Target, a bacterial RelE/StbE family addiction module toxin: MLQIHFSKQFKKDYKKILKNKKVLKRLQEVISILAQNKELDKNCYPHFLKGKYQKYQECHVLPDLLLIYRIDNNKLILYLIRISSHSEIFE

Starting nanobody: QVQLVESGGGLVQAGGSLRLSCAASGYTFNIFAMGWFRQAPGKEREGVAAMDLILDTTLYADSVKGRFTISRDKGKNTVYLQMDSLKPEDTATYYCAAALGLGDLYRFSHWGQGTQVTVSS

Predicted complex (target, then binder):
Amino acid sequence: MLQIHFSKQFKKDYKKILKNKKVLKRLQEVISILAQNKELDKNCYPHFLKGKYQKYQECHVLPDLLLIYRIDNNKLILYLIRISSHSEIFE
Amino acid sequence: QVQLVESGGGLVQAGGSLRLSCAASGYTFNIFAMGWFRQAPGKEREGVAAMDLILDTTLYADSVKGRFTISRDKGKNTVYLQMDSLKPEDTATYYCAAALGLGDLYRFSHWGQGTQVTVSS
């Protein structure tokens, strides 16, 4: 089991979605899988980011809503970095 | 399976202080809020203080504002209730509680066994 660390940016993003129960339920499902150090379903499209952010991964919480995270297997910490929406259809 | 264990209760004179602790163990990765409730004999259980563990925001019952402080250890699922300026009406069994759902802040589903606080006049 990984401990969860919530970044400052994640907390800001999280405040914006507090009213959306469907988004929160899905986010909780994704976080639960990641915190257990289990593989996400293929439909989440988990992958590493490129360039200077290559330690970070992203996955789809919803088709147009991404979770950016990083797993430190040495410290057993799941870092939640941000939640970003690509379109208004997820608002 | 989440287990909550309270400690720090006891007897204290009016005007005194106590510090309660609650340690969460087991499947704790999805605990998103923790709080303290109390129940005196013949009365309904009432909320005392709560903390959102994502946002670190706090909420207090009006009867304890300015006297009680909820806090936690960073990176751990342990919360504390510092109780200052205690009054006989604070006498109750104090329960720790945890909320496991995002968006269901302060809907507490897991409870400790309770610790007795008795304030003598």

The site is largely helical, with target Y14, L24, L27 and I31 lying among polar Q28 and S32 and lysines K11, K15, K21 and K25. It extends to the target's N-terminal M1 and a strand carrying I4 and F6.

All structures and binding changes here are computer predictions, not laboratory measurements. Numbering is sequential along each chain, and residues belong to the nanobody unless assigned to the target. Each candidate is compared with the reference, the best design so far. At first this is the starting nanobody, whose placement on the target is uncertain.

## Candidate 1: F29→L

Problem: F29 in CDR1 has no reliable contacts to go on. What happens when leucine replaces its ring?

Solution: The mutation is expected to hurt. The placement remains uncertain, so contacts cannot explain why.

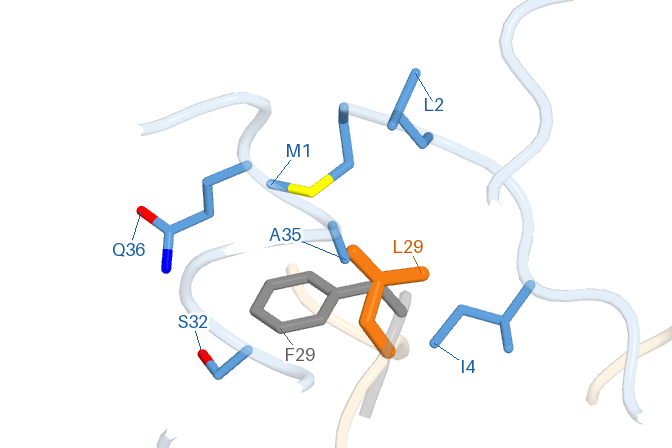
F29→L near target M1, I4, S32 and A35, with the old side chain gray, the new one orange and target residues blue. These views use one predicted model apiece and draw its polar contacts as dashes; only those that persist from model to model count as bonds in the text.

## Candidate 2: F32→H

Problem: F32, also in CDR1, likewise has no known partners. How does a smaller, more polar ring fare?

Solution: Histidine is predicted to diminish binding. No clear binding mode emerges, and a preference for a larger ring is only a guess.

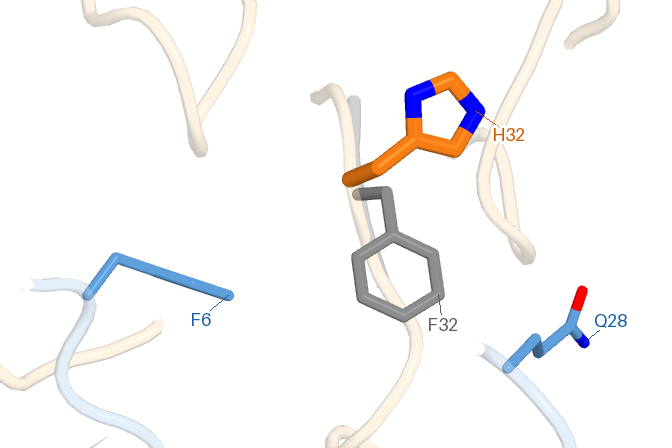
F32→H with target F6 and Q28.

## Candidate 3: F32→Y/G103→A

Problem: Still without contacts as a guide, what follows from adding a hydroxyl to F32 and a methyl to G103 in CDR3?

Solution: This candidate is predicted to bind far more tightly and becomes the reference. A defined complex appears, with Y32 against target Q28 and A103 against target K21 and K25. Alanine may steady the loop while meeting the lysines' hydrocarbon stems, and tyrosine may suit a polar neighbor. Neither mutation can be credited alone.

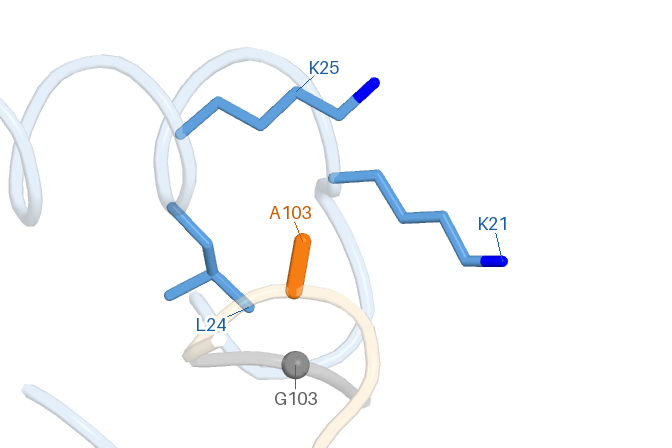
G103→A with target K21, L24 and K25.

## Candidate 4: A103→W

Problem: A103 rests against target K21 and K25. What does tryptophan's broad ring do there?

Solution: It is expected to hurt badly. The nanobody no longer has a reliable placement, perhaps because the ring is hard to fit so near the helix.

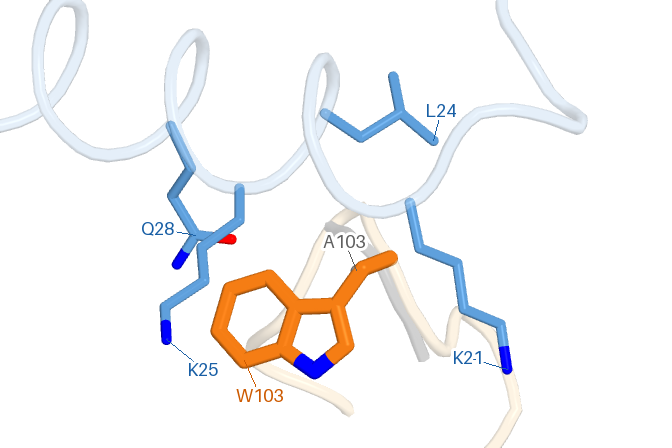
A103→W with target K21, L24, K25 and Q28.

## Candidate 5: A103→P

Problem: Suppose the alanine beside those target lysines becomes proline, which is compact and nonpolar. What then?

Solution: Predicted binding is much weaker, and the complex is poorly defined. Proline restricts the backbone and removes its amide hydrogen, either of which could disturb CDR3.

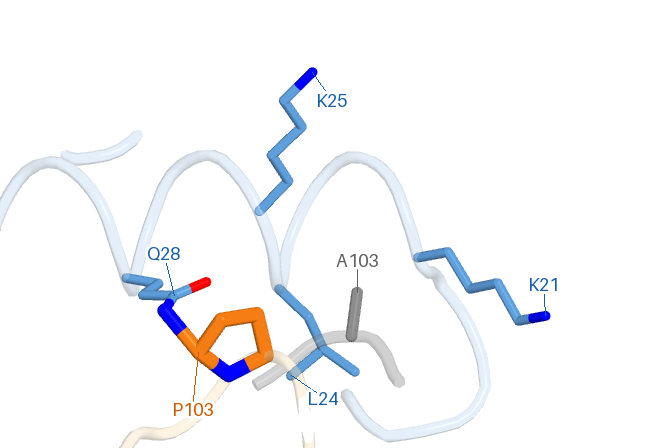
A103→P with target K21, L24, K25 and Q28.

## Candidate 6: L102→I

Problem: L102 in CDR3 contacts target Y14, L24, L27 and Q28, and its backbone hydrogen-bonds to that glutamine. How does its isomer compare?

Solution: Isoleucine is predicted to diminish binding sharply, leaving no dependable contacts. It branches closer to the backbone, so shape probably matters here beyond hydrophobicity.

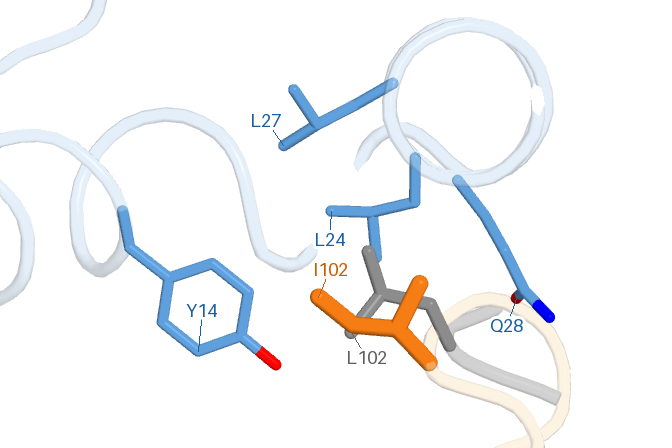
L102→I with target Y14, L24, L27 and Q28.

## Candidate 7: Y32→L

Problem: Y32 lies against target Q28. What is the effect of an aliphatic side chain here?

Solution: The candidate is predicted to bind far more weakly, and its orientation becomes uncertain. Leucine may lack the flat face and polar tip that suit a glutamine neighbor.

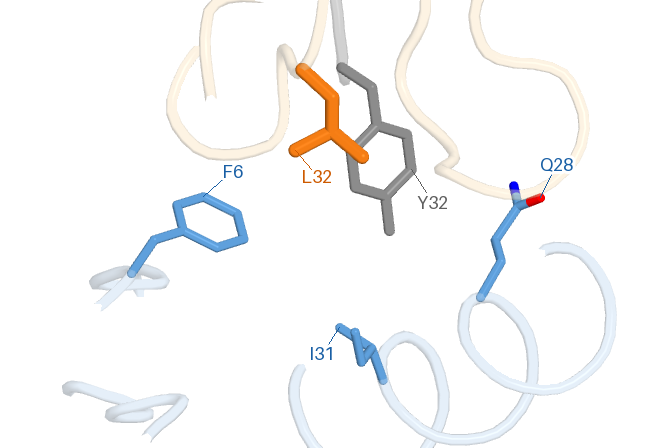
Y32→L with target F6, Q28 and I31.

## Candidate 8: Y27→W

Problem: Y27 in CDR1 touches target M1. Does a larger aromatic group change anything?

Solution: Predicted binding is essentially unchanged, so the reference keeps Y27. Tryptophan meets the same methionine, suggesting that either ring offers enough surface.

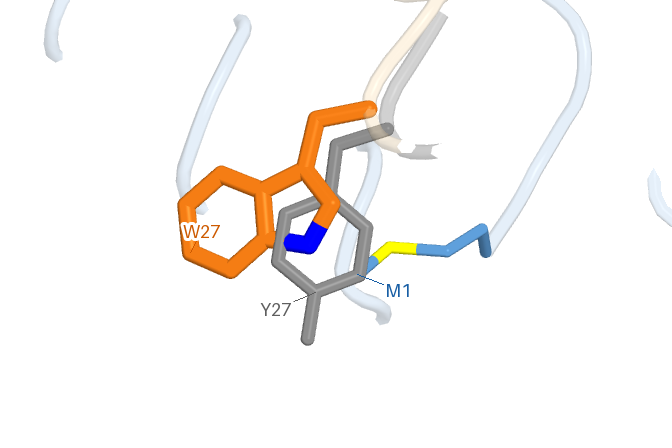
Y27→W with target M1.

## Candidate 9: Y32→M/L102→V

Problem: Y32 and L102 both touch target Q28, and L102 also reaches target Y14, L24 and L27. How do flexible methionine and shorter valine serve?

Solution: Together they are expected to hurt greatly. No trustworthy arrangement remains. Losing the ring, shortening the leucine or both could be responsible.

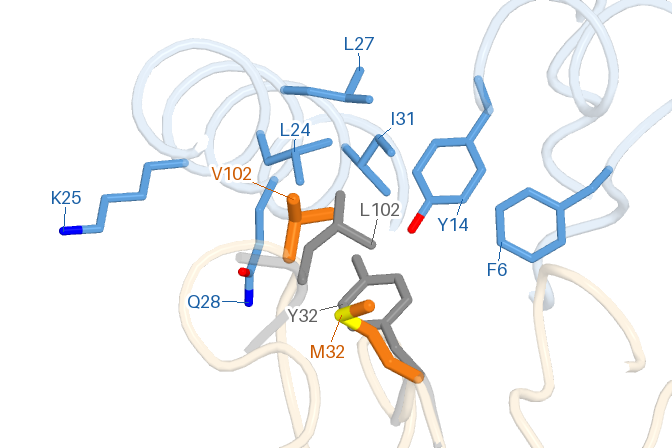
Y32→M/L102→V laid onto the reference's pose, with target F6, Y14, L24, L27 and Q28.

## Candidate 10: A103→Y

Problem: Return to A103 and its partners, target K21 and K25. What would tyrosine do?

Solution: It is predicted to diminish binding. The complex stays defined, with Y103 touching target L24, K25 and Q28 but not K21. A ring can apparently be accommodated, though probably less comfortably than a methyl.

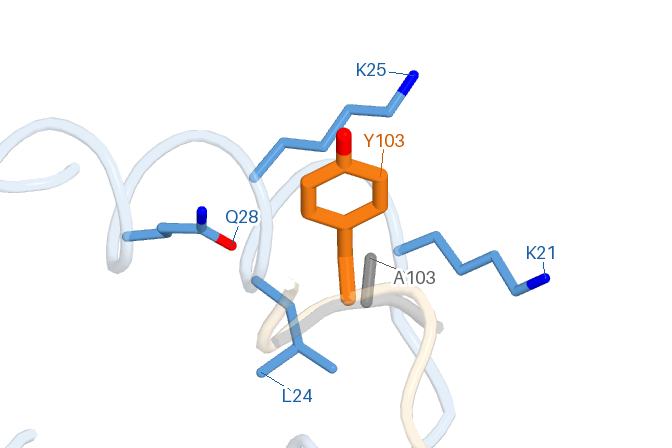
A103→Y with target K21, L24, K25 and Q28.

## Candidate 11: G101→P/D104→Y

Problem: In CDR3, G101 grazes target Q28 and D104 forms a salt bridge with target K21. What comes of proline at the first and tyrosine at the second?

Solution: Much weaker binding is predicted, with no settled position on the target. Proline could distort the loop and tyrosine removes a complementary charge, but their effects cannot be separated.

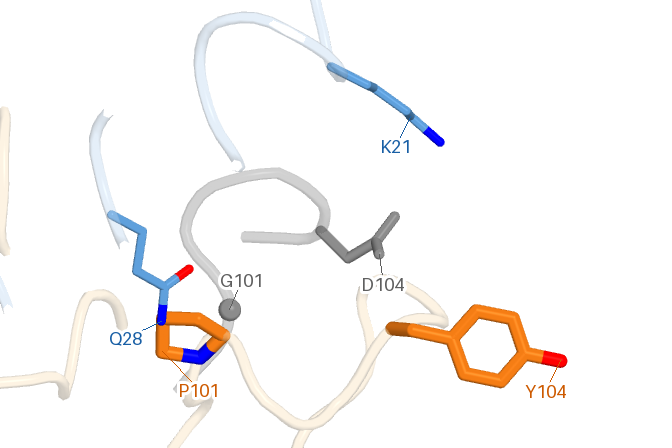
G101→P/D104→Y laid onto the reference's pose, with target K21 and Q28.

## Candidate 12: L55→I/A103→L

Problem: L55 in CDR2 sits against target K11, Y14 and K15, while A103 meets target K21 and K25. How do these two nonpolar replacements fare together?

Solution: The pair is predicted to diminish binding greatly, and the interface becomes uncertain. Extra bulk at 103 would fit the earlier results, although altered branching at 55 may also contribute.

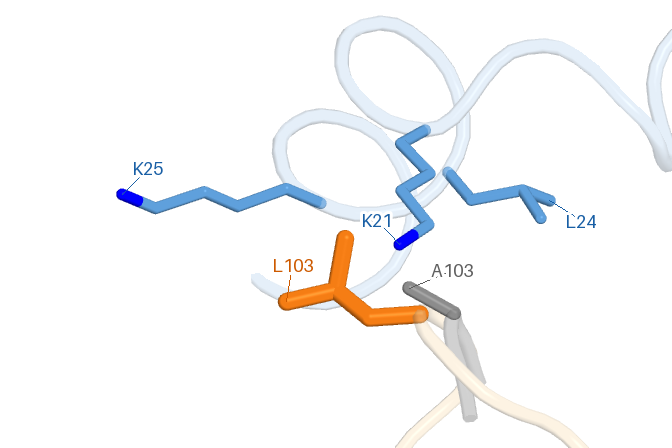
A103→L with target K21, L24 and K25.

## Candidate 13: Y32→W

Problem: What if the ring of Y32, lying on target Q28, stays aromatic but grows?

Solution: Tryptophan is expected to hurt severely, and the nanobody cannot be placed reliably. Aromatic character alone seems insufficient, so tyrosine's size or hydroxyl may matter.

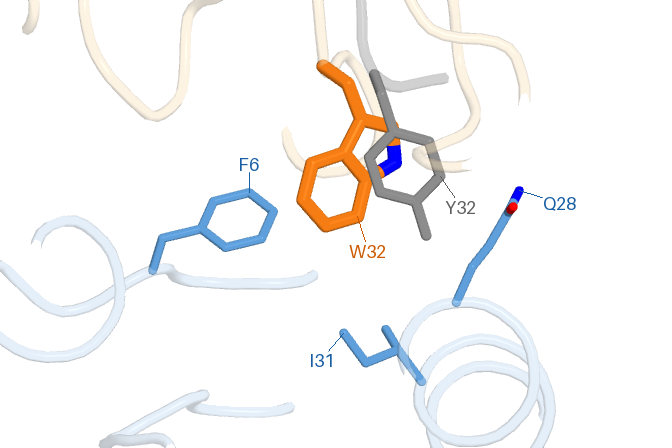
Y32→W with target F6, Q28 and I31.

## Candidate 14: N30→Q

Problem: N30 in CDR1 only brushes target Q28 and S32. What does one more methylene do?

Solution: It is predicted to boost binding, and Q30 joins the reference. Glutamine contacts target I4, while F29 loses its contacts with target M1, S32 and A35. The longer reach toward the strand may account for the gain, though the rearrangement makes this tentative.

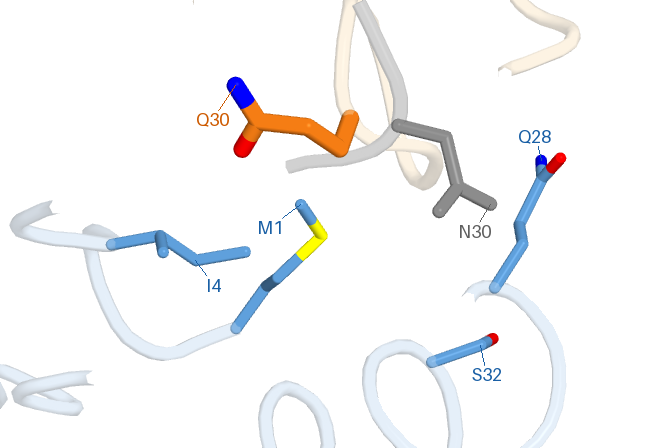
N30→Q with target M1, I4, Q28 and S32.

## Candidate 15: G101→Y

Problem: G101 makes only glancing contact with target Q28. What happens when it becomes tyrosine?

Solution: The mutation is expected to help and is carried forward. Y101 still just skims target Q28. Meanwhile, D104 loses its salt bridge to target K21, and G75 its backbone hydrogen bond to target Q3. These contacts do not explain the gain, but tyrosine may limit loop flexibility without proline's strict geometry.

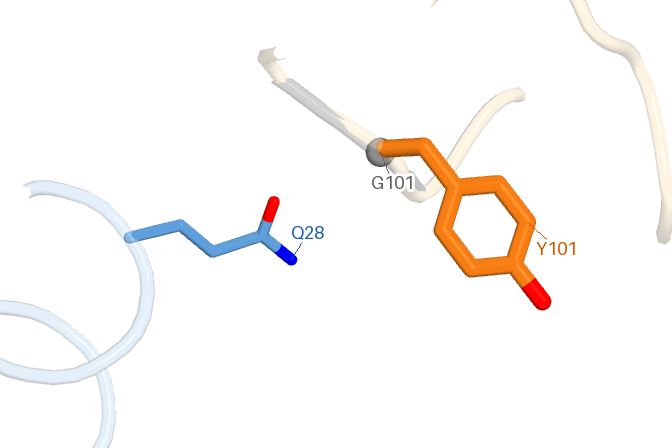
G101→Y with target Q28.

## Candidate 16: L102→I

Problem: With Q30 and Y101 in place, L102 still contacts target Y14, L24, L27 and Q28. How does isoleucine fare in this setting?

Solution: The candidate is predicted to bind more weakly, so leucine stays. This time the complex remains defined. I102 keeps the backbone hydrogen bond to target Q28 and every partner except target L27, which suggests that leucine's shape reaches farther into this patch.

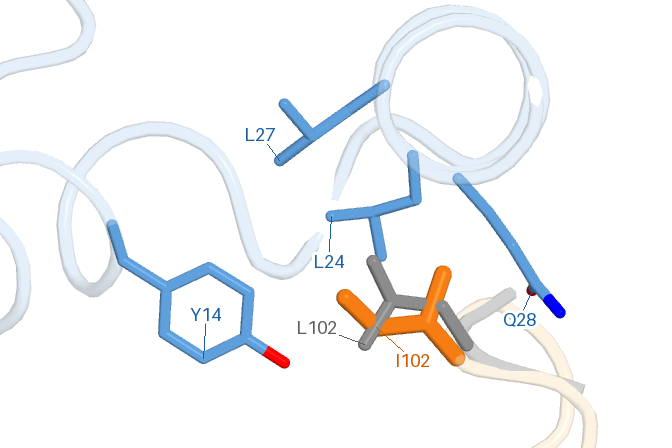
L102→I with target Y14, L24, L27 and Q28.

## What the target wants

The best design is candidate 15, which carries N30→Q/F32→Y/G101→Y/G103→A and is predicted to bind far more tightly than the start.

Final sequence: QVQLVESGGGLVQAGGSLRLSCAASGYTFQIYAMGWFRQAPGKEREGVAAMDLILDTTLYADSVKGRFTISRDKGKNTVYLQMDSLKPEDTATYYCAAALYLADLYRFSHWGQGTQVTVSS

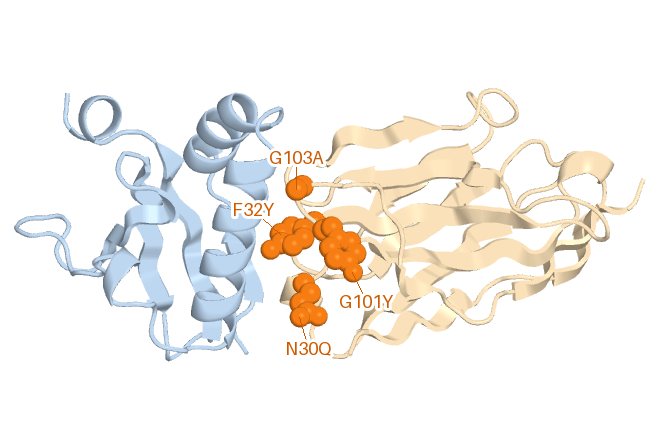
The final complex, with the target pale blue, the nanobody pale orange and side chains that differ from the start as orange spheres.

The predictions favor a CDR3 fitted closely around target Q28, which hydrogen-bonds to the backbones of L100 and L102. Leucine at 102 covers target Y14, L24 and L27, while alanine at 103 suits the space beside target K21 and K25. Tyrosine is preferred to glycine at 101, and the D104 salt bridge appears dispensable in that setting.

In CDR1, the predictions favor tyrosine at 32 against target Q28, and either tyrosine or tryptophan at 27 against target M1. F29 touches target M1, I4, S32, A35 and Q36 in the final model. Glutamine is preferred to asparagine at 30, although it is not among the main final contacts. In CDR2, nonpolar I54 meets target F6 and Y14, and L55 meets target K11, Y14 and K15, but neither is tested alone.

The changes to avoid, by these predictions, are branching next to the backbone at 102, bulk or proline at 103, leucine at 29, and histidine, leucine or tryptophan at 32.